# An antibody Fv against holo-[acyl-carrier-protein] synthase

The starting design was an Fv modelled on holo-[acyl-carrier-protein] synthase from a Deltaproteobacteria bacterium. Nothing here was measured; all structures and outcomes were computed.

Target: MILGIGVDLVEVARLGRALDRFGEKLLSRLFHGSEAAHCGNRRDRAECLAGIFAAKEAFLKALGTGLAQGVKWLDMEVIWNKDNSPHLRVGGRAREIMTGLGAGDSLVSISHDGGFALAMVLLQSRQERGPAHGKSPEARSPGLFTTGG

Starting design: VH: DVQLQESGPSLVKPSQTLSLTCSVTGDILFSMYESWIRKFPGNRLEYMGFVNFLGETSYNPSLKSRISITRDTSKNQYYLDLNSVTTEDTATYYCANLEENYWGQGTLVTVSA VL: DIVLTQSPATLSVTPGNSVSLSCRASQSIMGALHWYQQKSHESPRLLIKYTKLLQSGIPSRFSGSGSGTDFTLSINSVETEDFGMYFCQQWFQWPLTFGGGTKLEIK

Predicted structure:
């Protein structure tokens, strides 16, 4: 069951100018060190960060709260699979809100074109599993929410 | 420290555009929600909307066809334009950053013929 | 929009007595409620974040409580400097909204 959907479009040039003006204050507020490192040595750094920012904005729209309720930007982290597909790791207050909504997984897609970055996020209801081999449902493999497919 | 200061006309005629400026001084402030809030004569507060560091905006639906919030980062300023005002737009207008709890001192704008 | 209803509209109190101000939300806001004080010709002053987090520089006679839809600001032993307007404000969803206010005045 889809519980929420969000989309966001980010102009790369505007993010680039903001990065030039605010530097580390912007980076440390909006991005994990892993995300900054993933983008930091590339000619397309602003484009890379714009995609990550768009993904986080799309997630907040899908969640329906924005940053209200004490949600922080650093509650969200884009992680890259081996095939270079993105997934969204959610912690802190954002994860608590997802759990309260009955959300289990989120899906994320990021695209770039024409000087813009676009991201879309879907929140799905938690998948309910029956007991497996006499074990209770809470014995599901421990792990973080993933958006990877 | 960061300080916010509203400026603009104190009197506007009906049907015209109310235009205000918020000037930000002091330390560099990175913020996601540069906001305008107004207080009506009956002490009712209304959140009007915000502009973020990318120039993206969100407006209170009650105002969306009349309101424009913009910014000029090079001047450390952001702006409110409210079109087609009536006497019911008479209020004290505040610029604010609610994330960091900074408020301007407020400016009273009277809409009167 | 989330409507916040404050009561009473006016509360008259003799200094030294204690008071409670009520804020009720039209839907659950899960504790995302802030309290402000505003005196004449001043900007709003943040007292409490997230139901009960007292802000730096605010006297300990102020406290907040509640959850879900019903919230209370308490002032223990009101002082003359406490008279003025009090507003609740929700930070649960956009647009942000304020309560109608409670005027605290000397009896």
């Amino acid at each position: 069951m889809i519980l929420g959907i969000g989309v966001d479009l980010v102009e790369v040039a505007r993010l680039g100018r903001a990065l030039d003006r605010f530097g580390e204050k912007l980076l440390s507020r909006l991005f994990h060190g892993s995300e900054a490192a993933h983008c930091g040595n590339r000619r397309d750094r602003a484009e890379c960060l714009a995609g990550i920012f768009a993904a986080k904005e799309a997630f907040l729209k899908a969640l329906g709260t924005g940053l209200a309720q004490g949600v922080k930007w650093l509650d969200m982290e884009v992680i890259w699979n081996k095939d270079n597909s993105p997934h969204l790791r959610v912690g802190g207050r954002a994860r608590e809100i997802m759990t309260g909504l009955g959300a289990g997984d989120s899906l994320v897609s990021i695209s770039h074109d024409g000087g813009f970055a676009l991201a879309m996020v879907l929140l799905q209801s938690r998948q309910e599993r029956g007991p497996a081999h006499g074990k209770s449902p809470e014995a599901r493999s421990p792990g973080l929410f993933t958006t990877g497919g | 420290d960061v300080q916010l200061q509203e400026s603009g006309p104190s009197l506007v005629k009906p049907s015209q555009t109310l235009s205000l400026t918020c000037s930000v001084t002091g330390d560099i402030l990175f913020s996601m929600y540069e906001s305008w809030i107004r207080k009506f004569p009956g002490n009712r507060l209304e959140y009007m909307g915000f502009v973020n560091f990318l120039g993206e905006t969100s407006y209170n639906p009650s105002l969306k066809s009349r309101i424009s919030i913009t910014r000029d980062t090079s001047k450390n300023q952001y702006y409110l334009d409210l079109n087609s005002v009536t006497t019911e737009d008479t209020a004290t207008y505040y610029c604010a950053n609610l994330e960091e709890n900074y408020w301007g001192q407020g400016t009273l704008v009277t809409v009167s013929a | 929009d989330i409507v916040l209803t404050q009561s009473p509209a006016t509360l008259s109190v003799t200094p030294g007595n204690s008071v409670s101000l009520s804020c009720r939300a039209s839907q659950s806001i899960m504790g995302a409620l802030h309290w402000y004080q505003q005196k004449s010709h001043e900007s709003p002053r943040l007292l409490i974040k997230y139901t009960k987090l007292l802000q730096s520089g605010i006297p300990s006679r102020f406290s907040g409580s509640g959850s879900g839809t019903d919230f209370t600001l308490s002032i223990n032993s009101v002082e003359t400097e406490d008279f003025g307007m009090y507003f609740c404000q929700q930070w649960f969803q956009w647009p942000l909204t304020f309560g109608g206010g409670t005027k605290l005045e000397i009896k």

Numbering is sequential along each chain. Heavy I28, F30 and M32 in CDR-H1, with F53 and L54 in CDR-H2, covered a largely hydrophobic, helical patch including target L15, F22, L26, L30, F53 and W73. Heavy E56 sat near target D8 and E57. Light A32, Y50, W91 and F92 lay along the target loop from A68 to G70. Each mutant was compared with the parent, the best design up to that point.

## CDR-H1 and its neighbours

The first mutant changed heavy F to L at position 30, L to K at 54 and E to S at 56, and was annotated as strongly affinity-lowering in the prediction. F30 had rested against target F22, L26, R29 and L30, and L54 against target R14, L15 and F53. No reliable pose emerged. A smaller side chain at 30 or a positive charge beside target R14 could each have hurt.

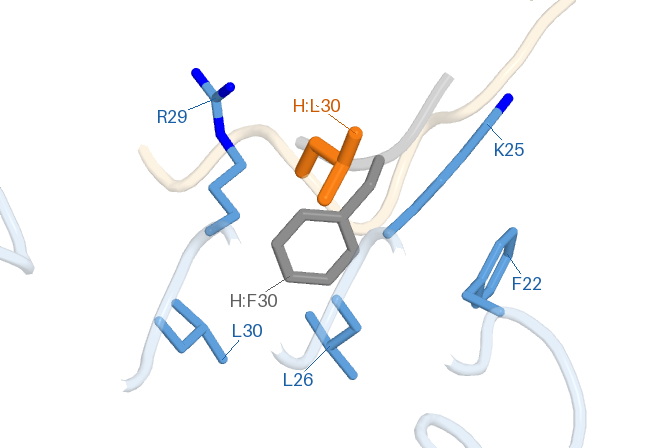
Heavy F30L near target F22, L26, R29 and L30, with the old side chain gray, the new one orange and target residues blue. Dashes in these pictures mark polar contacts in a single prediction; only those that persist from model to model count as bonds in the text.

With heavy I to V at 28, F to R at 30 and Y to G at 33, plus light Y to M at 50, the Fv was expected to bind far worse. The model could not place it with confidence. Arginine brought charge to a greasy site beside target R29, glycine removed the ring that had touched target L67, and methionine lacked tyrosine's hydrogen bond to the target G70 backbone.

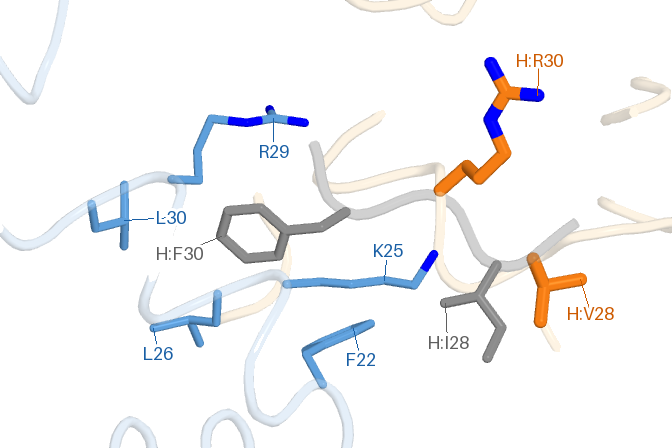
Heavy F30R and I28V, laid onto the parent's pose, near target F22, K25, L26, R29 and L30.

Logged heavy F to V at 30 and M to L at 32, with light W to F at 91. Predicted affinity: much worsened. These positions had touched the helical patch, target F53 and W73, and target A68, respectively. All stayed hydrophobic, yet the pose became uncertain, suggesting that shape mattered too.

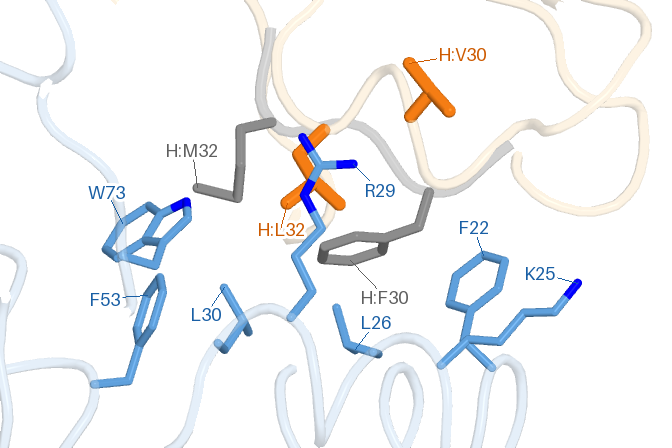
Heavy M32L and F30V near target F22, L26, L30, F53 and W73.

## CDR-L3 and the target loop

Tried light F to Y at position 92; binding held about steady, per model. Both rings lay against target Q69. The mutant added a hydrogen bond to Q69 involving backbone, without clear benefit, and the parent was kept.

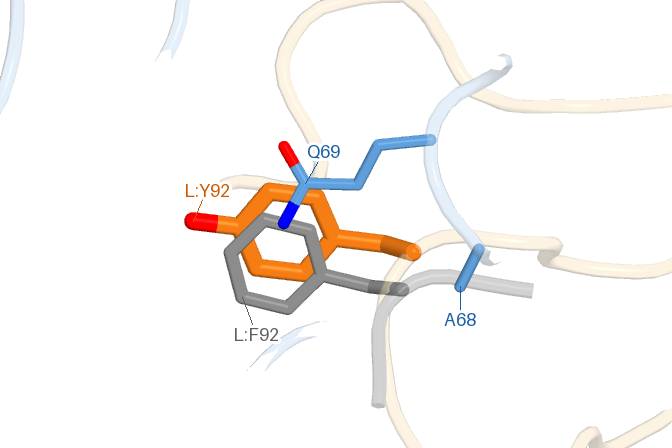
Light F92Y beside target A68 and Q69.

## CDR-H2

Heavy E to R at position 56 was predicted to be affinity-enhancing. Glutamate had faced the like charges of target D8 and E57. Arginine formed salt bridges with both and a hydrogen bond to the target L9 backbone, so turning repulsion into attraction probably explained the gain. This mutant became the parent.

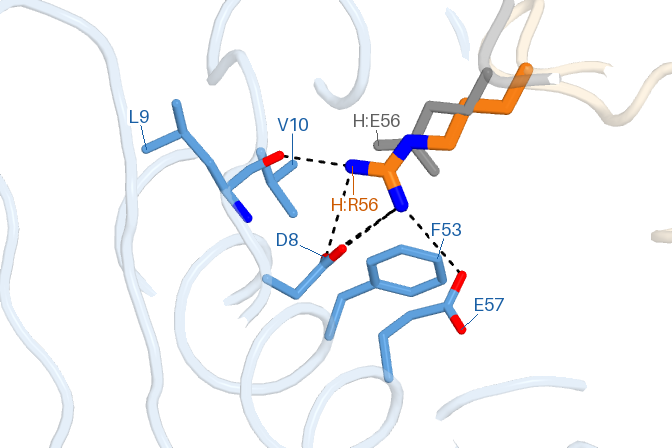
Heavy E56R with target D8, L9 and E57.

Changing heavy L to F at position 54 gave an Fv expected to bind far worse. Phenylalanine kept the contacts with target R14 and F53 and reached V10, but neighbouring heavy F53 lost target L15, L26 and L30. The larger ring seemed to gain its contact at the cost of its neighbour's seat.

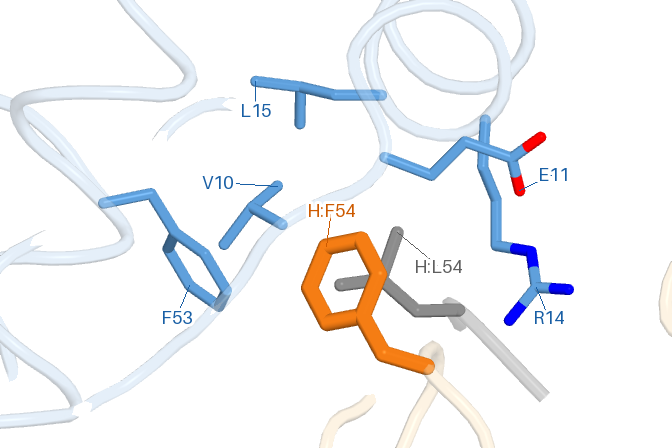
Heavy L54F among target V10, R14, L15 and F53.

## Across both chains

Logged heavy I to Y at 28 and M to G at 32, with light Y to G at 50. Computed affinity: sharply worsened. No dependable pose was found. The glycines removed side chains that had met target L30, F53 and W73 on one side and Q69 and G70 on the other, while tyrosine added bulk near target F22 and K25.

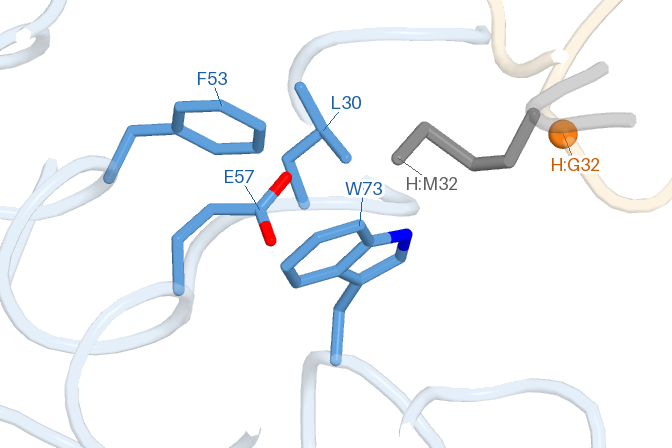
Heavy M32G near target L30, F53 and W73.

Tried heavy L to V at 29 and R to S at 56, with light M to L at 30 and F to L at 92; binding dropped, per model. The Fv shifted, and serine made no lasting contact in place of arginine's salt bridges. Light L92 left target Q69, and light L30 met target L101. Heavy Y33 gained target E57 and W73, but heavy I28, F30 and L54 each lost contact with part of the patch. No single cause could be separated.

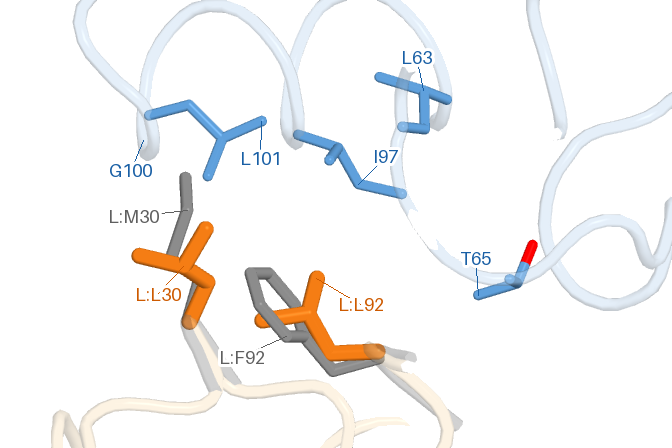
Light M30L and F92L near target L63, T65 and L101, with the parent laid onto the new pose.

Light W to Y at position 91 was annotated as affinity-lowering in the model. Tyrosine kept both the contact with target A68 and the backbone-to-backbone hydrogen bond with Q69, so local contacts did not explain the result. Farther away, heavy F30 lost target L26 and L30, and heavy T73 lost target R21, perhaps reflecting poorer seating.

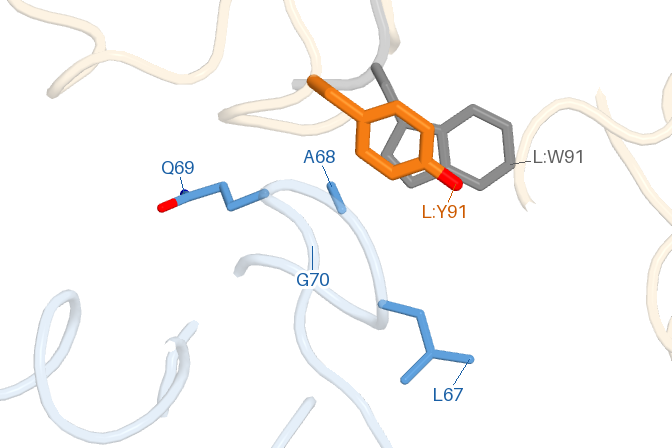
Light W91Y beside target L67, A68, Q69 and G70.

With heavy E to D at 100, light A to I at 32 and light F to Y at 92, the Fv was expected to bind better. The partners were unchanged: aspartate kept the salt bridge with target R29, and both light residues touched target Q69. Isoleucine may have fitted more snugly than alanine. Y92 alone had made little difference earlier, pointing toward the other substitutions or the combination. All three entered the parent.

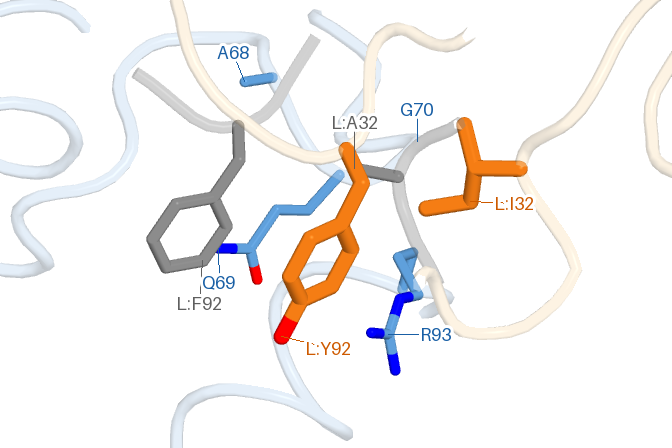
Light F92Y and A32I near target A68, Q69, G70 and R93.

Logged heavy F to G at 30 and M to I at 32, with light I back to A at 32. Predicted affinity: worsened. Glycine only grazed the target F22, L26 and R29 that phenylalanine had covered. Heavy I32 touched target R29 and L30 but not F53 or W73, and alanine scarcely reached target Q69. A new salt bridge from heavy D27 to target K25 came with the loss of one from heavy E99 to target R29. Thinner packing was the likely cost.

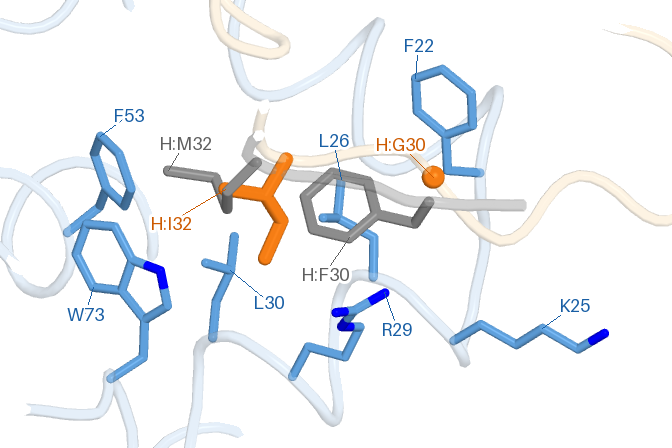
Heavy F30G and M32I near target F22, L26, R29, L30, F53 and W73.

## CDR-H2, CDR-H3 and the light chain

Tried heavy I to Y at 28, R to E at 56 and D to E at 100, with light Y to W at 92; binding fell steeply, per model. The pose was unresolved. Glutamate at 56 restored the acid that had faced target D8 and E57 and had fared worse than arginine on its own, though the larger side chains elsewhere may have contributed.

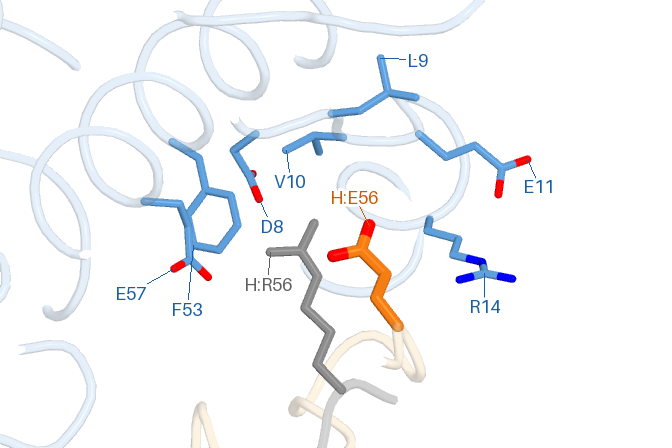
Heavy R56E near target D8, L9 and E57.

The mutant with heavy L to V at 29, F to L at 53 and L to S at 54, plus light Y to Q at 92, was predicted to be strongly affinity-lowering. Heavy L53 retained target F53 but lost L15, A18, L26 and L30. Serine kept the backbone hydrogen bond to target R14 without leucine's packing, and glutamine left target Q69. The Fv shifted, bringing heavy R56 near the like charge of target K61. The smaller CDR-H2 side chains probably underfilled the patch.

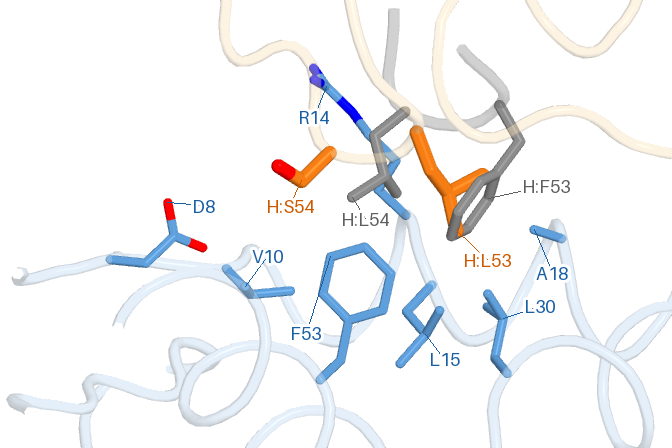
Heavy F53L and L54S near target R14, L15, A18, L30 and F53.

With heavy F to M at 53, R to I at 56 and D to E at 100, binding was expected to be far worse. No trustworthy placement emerged. Methionine replaced a ring seated among the target's helices, and isoleucine could not pair with target D8 and E57; either might have weakened the hold.

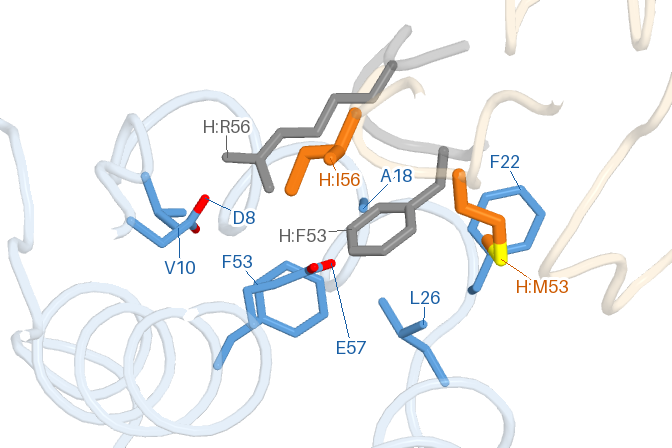
Heavy F53M and R56I near target D8, A18, L26, F53 and E57.

Logged heavy R to S at 56, E to F at 99 and D to L at 100, with light Y to R at 50. Modelled affinity: greatly worsened. The pose was again uncertain. The heavy substitutions removed the charges that had paired with target D8, E57 and R29, while the new arginine risked repulsion from target K72.

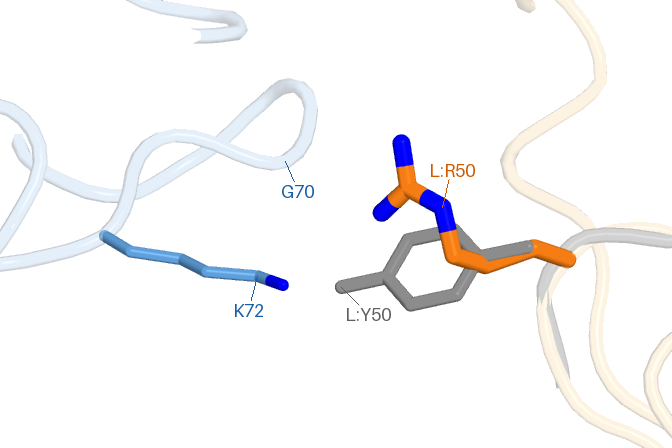
Light Y50R, laid onto the parent's pose, near target G70 and K72.

## CDR-H1, CDR-L1 and CDR-L3

Tried heavy I to P at 28 and M to I at 32, with light M to E at 30 and W to H at 91; binding rose, per model. Light E30 formed a salt bridge with target R93, which methionine had only brushed. Histidine kept the backbone bond to target Q69 and touched A68, while light Y50 gained a hydrogen bond to target K72. Proline kept the backbone bond to target K25 but lost F22, and isoleucine held target L30 and W73 but lost F53. The salt bridge was a plausible contributor, though no substitution was isolated. All four were kept.

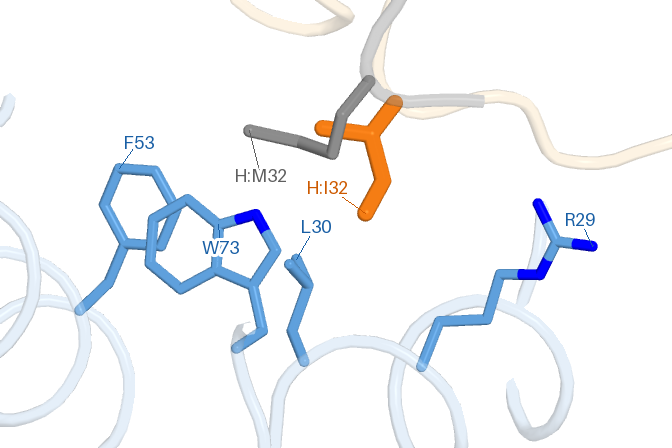
Heavy M32I near target R29, L30, F53 and W73.

## What the target wants

That last mutant was the best overall, with a confidently modelled interface and far better predicted binding than the start. It carried heavy P28, I32, R56 and D100, and light E30, I32, H91 and Y92.

Final design: VH: DVQLQESGPSLVKPSQTLSLTCSVTGDPLFSIYESWIRKFPGNRLEYMGFVNFLGRTSYNPSLKSRISITRDTSKNQYYLDLNSVTTEDTATYYCANLEDNYWGQGTLVTVSA VL: DIVLTQSPATLSVTPGNSVSLSCRASQSIEGILHWYQQKSHESPRLLIKYTKLLQSGIPSRFSGSGSGTDFTLSINSVETEDFGMYFCQQHYQWPLTFGGGTKLEIK

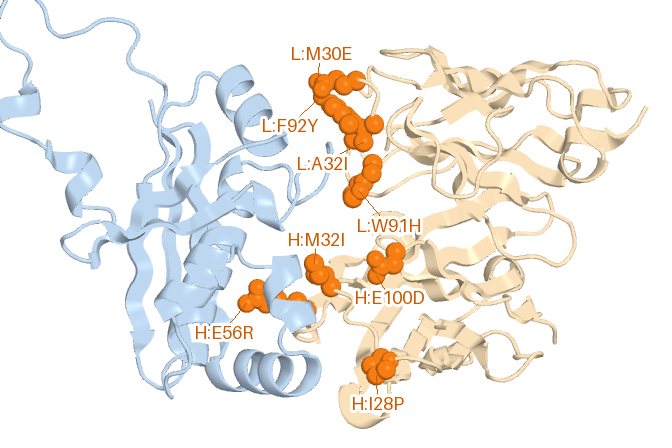
The whole final complex, with the target pale blue, the binder pale orange and side chains that differ from the start as orange spheres.

The predictions favored phenylalanines at heavy 30 and 53 to fill the helical patch, supported by leucine at heavy 54 and a medium-sized hydrophobic residue at heavy 32. Every mutant replacing either phenylalanine fared worse, although each carried other substitutions too.

Around that core, the predictions favored complementary charges. The clearest case was arginine at heavy 56, facing target D8 and E57; acids at heavy 100 and light 30 paired with target R29 and R93. Along the target loop, the best design used isoleucine at light 32, tyrosines at light 50 and 92, and histidine at light 91.

The modelled outcomes argued against an acid at heavy 56, phenylalanine at heavy 54, tyrosine at light 91 and, less directly, glycine or other small replacements in the hydrophobic core.